# A nanobody against a sigma-70 family RNA polymerase sigma factor

The binder covers a surface of this sigma factor where two helical stretches present hydrophobic side chains, bordered by charged residues and by loops from both ends of the chain.

Target sequence: MGNKRMNISDFTKSEIEVLESECNFTPDENELFLLRAQNFTLEQSAERMNISSKTAYRINIKIKNKIRKVIFKSCP

Starting nanobody: QVQLVEYGGGSVQAGGYLRLSCVASGSTISSYVMGWYRQAPGKERELVASIFGPSITEYADSVKGRFTISRDNAKNTVYLQMNSLKPEDTAVYYCAAYLLGRGRKYYWGQGTQVTVSS

Every structure and outcome here comes from a computational prediction, and no binding has been measured. Residues are numbered sequentially along each chain, without an antibody numbering scheme.

At the start, the target's Ile71 and Phe72 lie at the center of the interface, against the binder's Val33 in CDR1. CDR2 reaches target Met6, Phe11, Glu15 and Arg68, while CDR3 spans from target Glu22 to the C-terminal tail, Lys73 to Pro76. Each candidate is made from, and compared with, the best design so far, called the incumbent.

## The center around target Ile71 and Phe72

The first candidate carries Y98E and is predicted to underperform the incumbent by a wide margin. The binder's Tyr98, in CDR3, hydrogen bonds to the backbone of target Ile71. Glutamate is shorter and ordinarily cannot donate such a bond, and its charge may be unwelcome beside a hydrophobic patch. The variant cannot be placed reliably on the target, so this remains an inference.

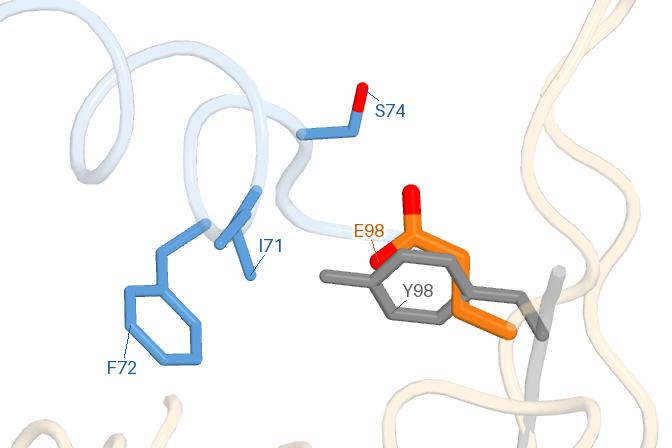
Y98E laid onto the earlier design's pose, with the old side chain gray, the new one orange, and target Ile71, Phe72 and Ser74 blue. In every panel, a dashed line is a polar contact in that particular model; the text follows the consensus of the predictions, so the two can differ.

With V33Y, the binder is expected to bind far less tightly. Its Val33 rests against target Ile71 and Phe72, and the tyrosine variant yields no dependable arrangement of the complex. A large ring probably does not fit where a compact valine already reaches the target.

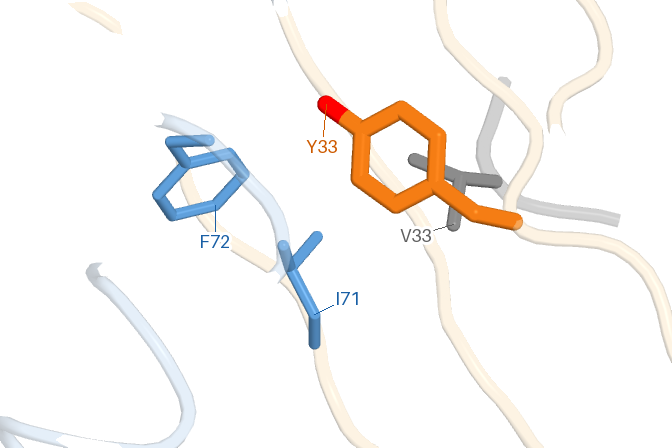
V33Y beside target Ile71 and Phe72.

## The charged border

Per the model, E58D probably does not alter affinity for the target. In CDR2, both acids form a salt bridge with target Arg68 and lean on Phe72, and binder Ile56 adds a contact with target Ile71. A shorter side chain seems acceptable when the charge survives, but without a gain Glu58 stays.

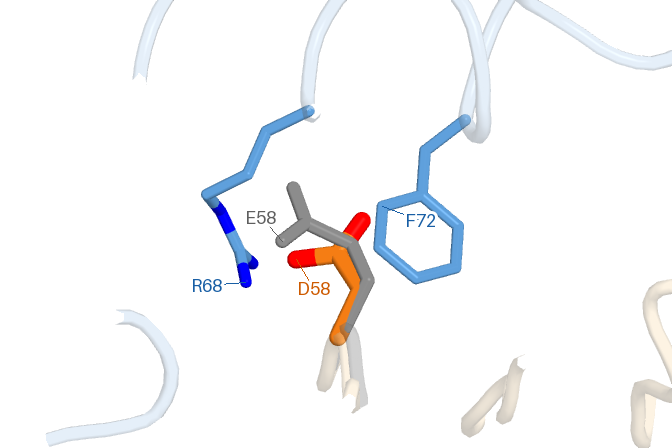
E58D with target Arg68 and Phe72.

Introducing G101Q is predicted to leave binding essentially intact. Gly101 in CDR3 only grazes target Val18 and Glu22, and glutamine merely brushes Val18. The binder's Leu100 gains contacts with target Glu15, Val18 and Leu19, yet these bring no clear benefit, and the substitution is not kept.

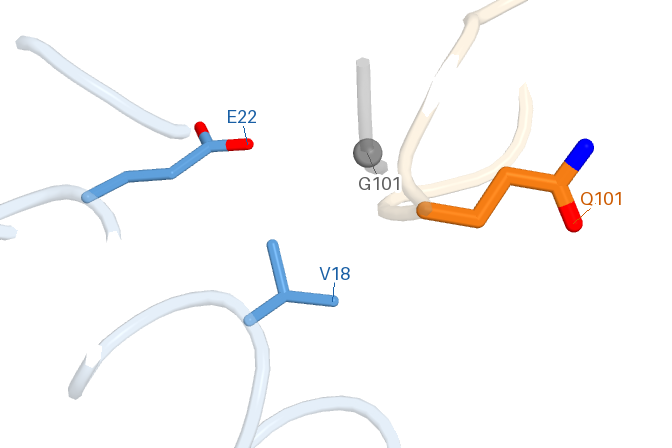
G101Q near target Val18 and Glu22.

V33L and R104K are tried together, and modelled binding drops sharply. Binder Val33 originally meets the hydrophobic center, while Arg104 in CDR3 hydrogen bonds to the backbone of target Val70 and Ile71 and lies against the similarly charged Lys73. The variant has no trustworthy placement. Leucine could crowd the center, or lysine could bond less well, but the effects cannot be separated.

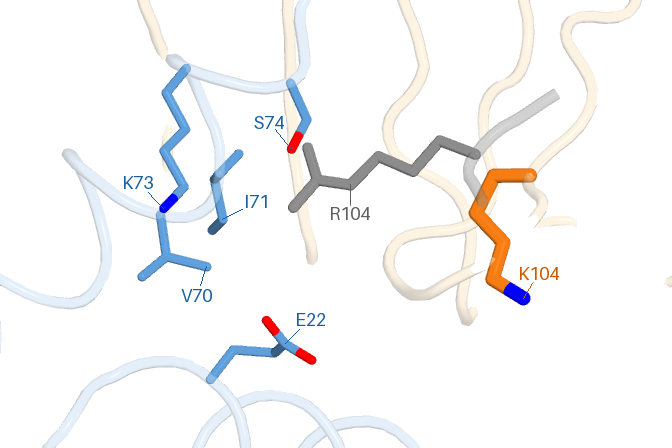
R104K among target Glu22, Val70, Ile71, Lys73 and Ser74.

## The target's N-terminal loop and adjoining helix

The S55T and I56G variant is predicted to bind worse and is dropped. In CDR2, Ser55 touches target Arg5, whereas threonine bonds to that residue's backbone and contacts Lys4. Binder Ile56 nestles among target Met6, Phe11 and Phe72, but glycine scarcely reaches Phe72. Binder Arg104 also loses its bond to target Ile71. Lost hydrophobic packing is a plausible cause, although neither substitution is tested alone.

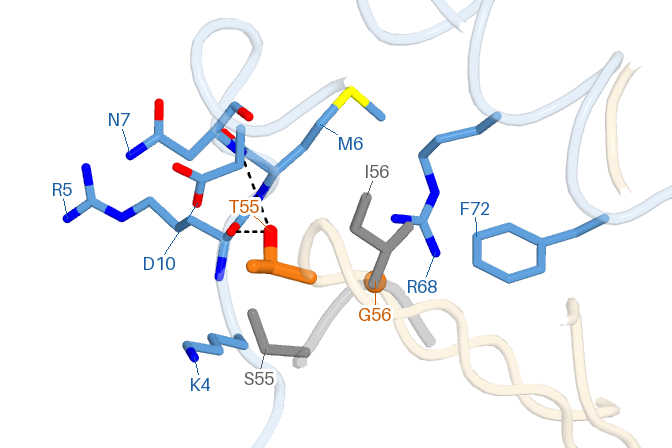
S55T and I56G with target Lys4, Arg5, Met6 and Phe72.

The candidate combining G53R and G101T outperforms the incumbent in the prediction, and both substitutions are carried forward. Gly53 in CDR2 has no consistent partner, while arginine forms a salt bridge with target Glu15. Thr101, like the glycine before it, only skims target Val18. Binder Leu100 gains contacts with target Glu15, Val18 and Leu19, and binder Arg104 loses both its backbone bonds and its proximity to the charge of target Lys73. The salt bridge is an appealing explanation, since G101Q gives the same Leu100 contacts without benefit, but the gain belongs to the pair.

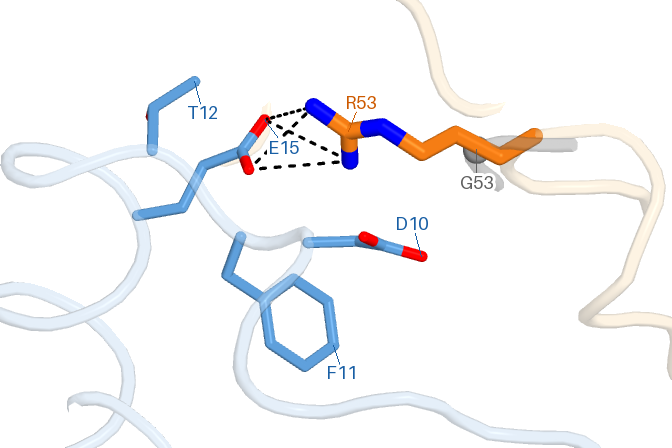
G53R with target Asp10, Phe11, Thr12 and Glu15.

With L100A, the binder is expected to hold the target much less tightly. Leu100 in CDR3 bridges the two helical stretches, touching target Glu15, Val18, Leu19 and Ile71. Alanine makes no lasting contact, and binder Val33 loses target Ile71 too. New contacts between binder Tyr98 and target Lys73 apparently cannot replace this hydrophobic bridge.

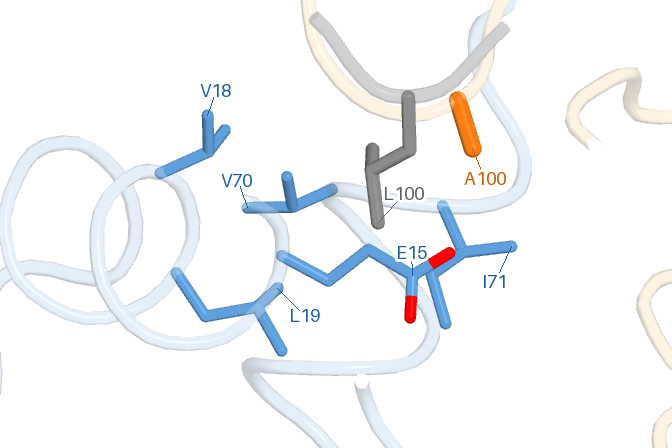
L100A facing target Glu15, Val18, Leu19, Val70 and Ile71.

Per the model, F52L probably boosts affinity, and it joins the incumbent. Phe52 in CDR2 now lies against target Phe11, Ile71 and Phe72, whereas leucine retains only Phe11. Meanwhile, backbone-to-backbone hydrogen bonds appear between binder Ser55 and target Met6, and between binder Leu47 and target Ser74. The smaller side chain may let the surrounding backbone settle more favorably, even though it touches less of the target itself.

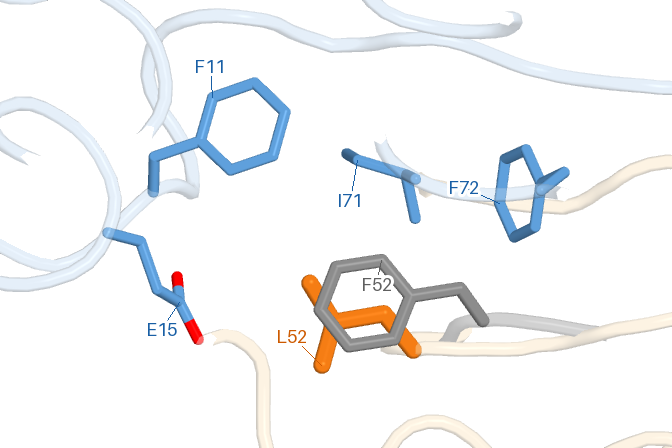
F52L beside target Phe11, Glu15, Ile71 and Phe72.

## The target's C-terminal helix and tail

Introducing Y106A is predicted to raise binding, so it too is kept. Both tyrosine and alanine at this CDR3 position touch target Pro76, and the differences lie nearby. Binder Tyr37, in the framework, switches from target Pro76 to Cys75, binder Tyr98 gains both, and binder Leu47 releases target Ser74. Removing the ring plausibly gives the tail room to lie against these other tyrosines.

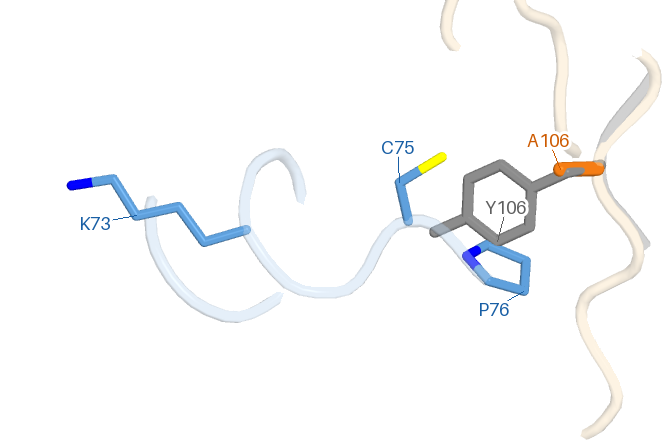
Y106A with target Lys73, Cys75 and Pro76.

E58L and Y98I are tried next, and computed binding falls steeply. Leu58 keeps the contact with target Phe72 but cannot form the salt bridge to Arg68. Ile98 touches target Ser74, giving up tyrosine's bond to Ile71 and its contacts with Cys75 and Pro76. The binder also shifts on the target. Either lost polar interaction could contribute, and this candidate cannot apportion the damage.

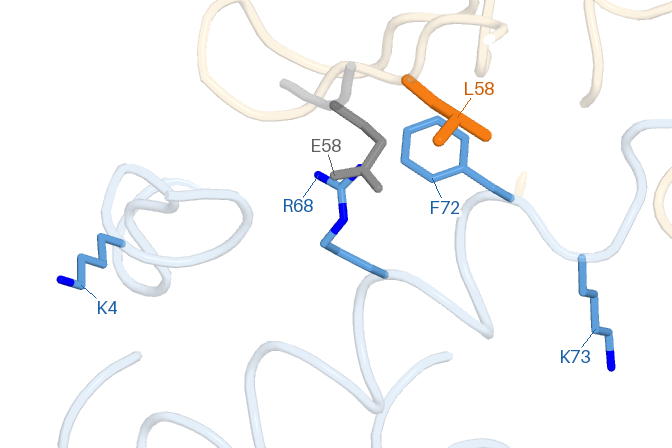
E58L with target Lys4, Arg68, Phe72 and Lys73.

The Y98D variant is modelled to bind far worse and is discarded. Aspartate still touches target Cys75 but loses Pro76 and the bond to the Ile71 backbone. Farther away, binder Ser55 loses its backbone pairing with target Met6 and Asn7. Taken with the glutamate and isoleucine candidates, this suggests that position 98 benefits from tyrosine's combination of reach, ring surface and hydroxyl donor.

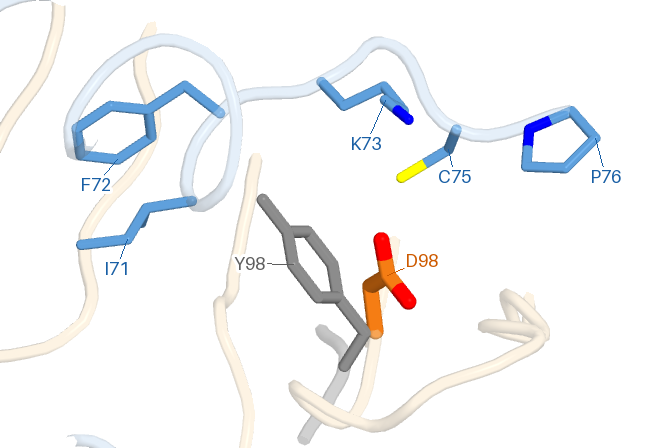
Y98D among target Ile71, Phe72, Lys73, Cys75 and Pro76.

## The CDR2 face and the edge of CDR3

A candidate with L52Y and A106Y is predicted to fall far short of the incumbent. Where Leu52 touches only target Phe11, tyrosine adds Ile71, Phe72 and a hydrogen bond to Glu15. Position 106 keeps its contact with target Pro76, but binder Ser55 loses its bonds to target Met6, Asn7 and Asp10. A ring at 52 may disturb that pairing, though the favorable Y106A is reversed at the same time, so neither substitution takes sole blame.

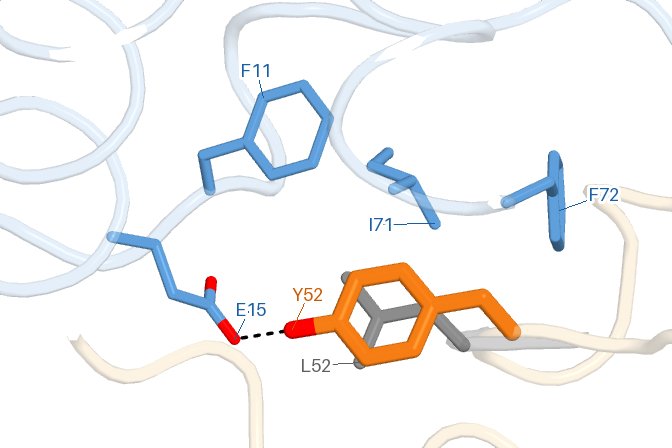
L52Y beside target Phe11, Glu15, Ile71 and Phe72.

With I56V, much weaker binding is expected. The binder's Ile56 fits among target Met6, Asp10, Phe11 and Phe72, and valine keeps only Met6 and Phe72. The whole binder shifts, with its Val33 leaving target Ile71 and its Leu52 leaving target Phe11. That one carbon matters so much suggests a closely fitted pocket that helps position the nanobody.

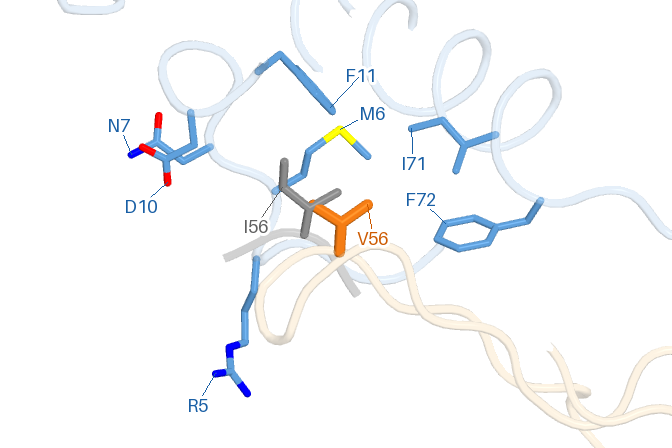
I56V surrounded by target Met6, Asp10, Phe11 and Phe72.

Per the model, S55G with T57L probably lowers affinity greatly. Ser55 bonds to target Met6, Asn7 and Asp10, while glycine makes only glancing contact with Arg5 and Met6. Thr57 bonds to the backbone of target Asn3 and Arg5 and also to Arg68, and leucine preserves only the last. Added flexibility and the loss of both hydroxyls likely loosen this network, although their separate shares are unknown.

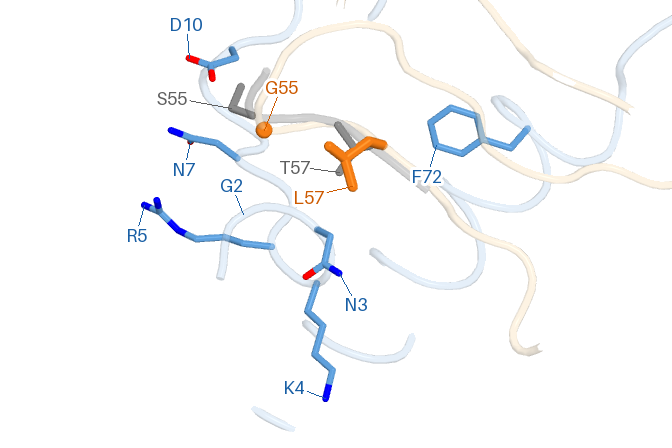
T57L and S55G along target Asn3, Lys4, Arg5, Asn7 and Asp10.

Introducing K105E is predicted to lower binding. Lys105 in CDR3 hardly reaches target Pro76, and glutamate has no stable contact. Binder Tyr37 rearranges along the target's tail, binder Val33 loses target Ile71, and binder Thr57 loses its bond to target Asn3. The contacts at position 105 itself do not explain the decline.

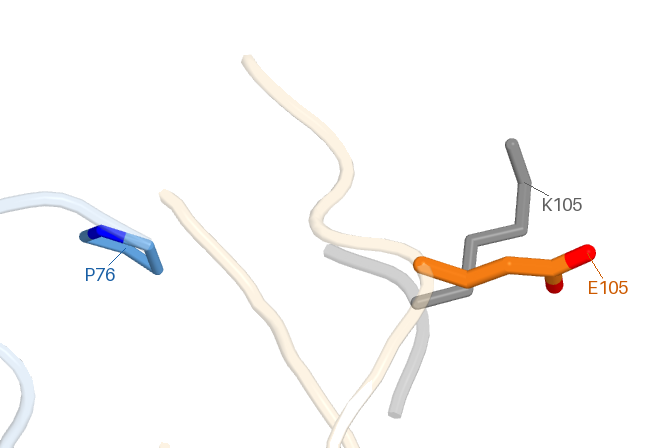
K105E near target Pro76.

## The site at target Arg68

When E58Q is tried, binding drops heavily in the model. Glutamine keeps the contact with target Phe72 but replaces the salt bridge to Arg68 with a hydrogen bond. Binder Tyr37 and Tyr98 also lose target Cys75. Because the shape hardly changes, and aspartate is tolerated in the starting design, negative charge appears to be the valuable feature.

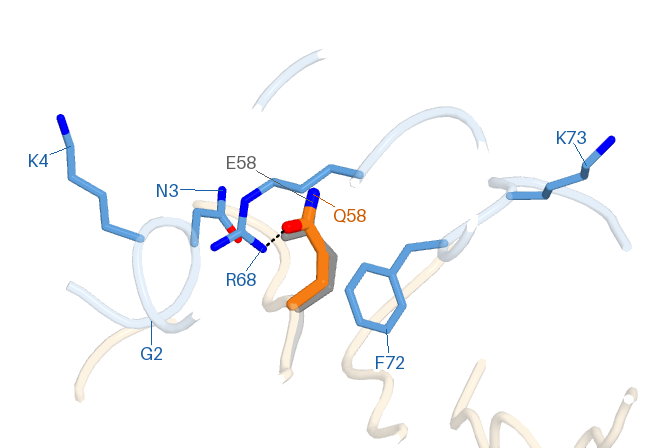
E58Q with target Asn3, Lys4, Arg68, Phe72 and Lys73.

The E58W variant is expected to bind worse and is set aside. Tryptophan gives up the salt bridge and spreads across target Asn3, Arg68, Phe72 and Lys73, while binder Ile56 and Thr57 lose contacts with the target's N-terminal loop. The penalty is milder than for glutamine, perhaps because the broad ring partly compensates for the missing charge.

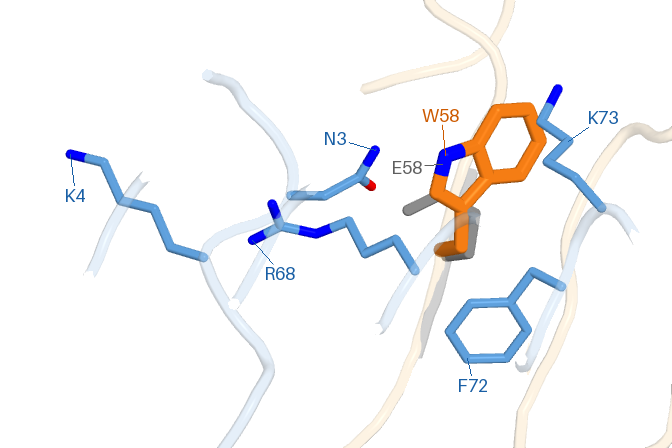
E58W against target Asn3, Lys4, Arg68, Phe72 and Lys73.

## The interface as a whole

The best design carries F52L, G53R, G101T and Y106A. It is predicted to bind far better than the starting nanobody, and its interface is modelled with confidence.

Final sequence: QVQLVEYGGGSVQAGGYLRLSCVASGSTISSYVMGWYRQAPGKERELVASILRPSITEYADSVKGRFTISRDNAKNTVYLQMNSLKPEDTAVYYCAAYLLTRGRKAYWGQGTQVTVSS

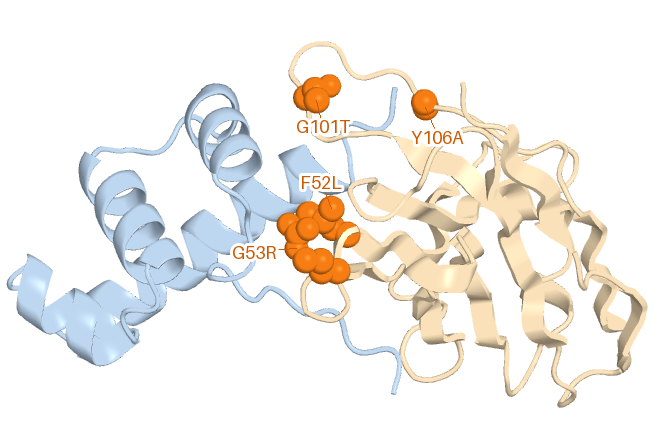
The final complex, with the target pale blue, the binder pale orange, and the side chains that differ from the start as orange spheres.

The predictions favor a binder with carefully sized hydrophobic side chains: a compact Val33 over target Ile71 and Phe72, Leu52 against target Phe11, Ile56 filling the neighboring pocket, and Leu100 spanning the helices. Around them, they favor Tyr98 bonding to the backbone of target Ile71, an acid at 58 opposite target Arg68, and the small polar Ser55 and Thr57 along the target's N-terminal loop. Arg53 facing target Glu15 is favored in combination with Thr101, and a small residue at 106 appears to suit the target's tail.

The same predictions argue against shortening the binder's side chains at 56 or 100, placing an acid at 98 or 105, or removing the charge at 58. Aromatic rings at 33, 52 and 106 are also disfavored, even where they touch more of the target.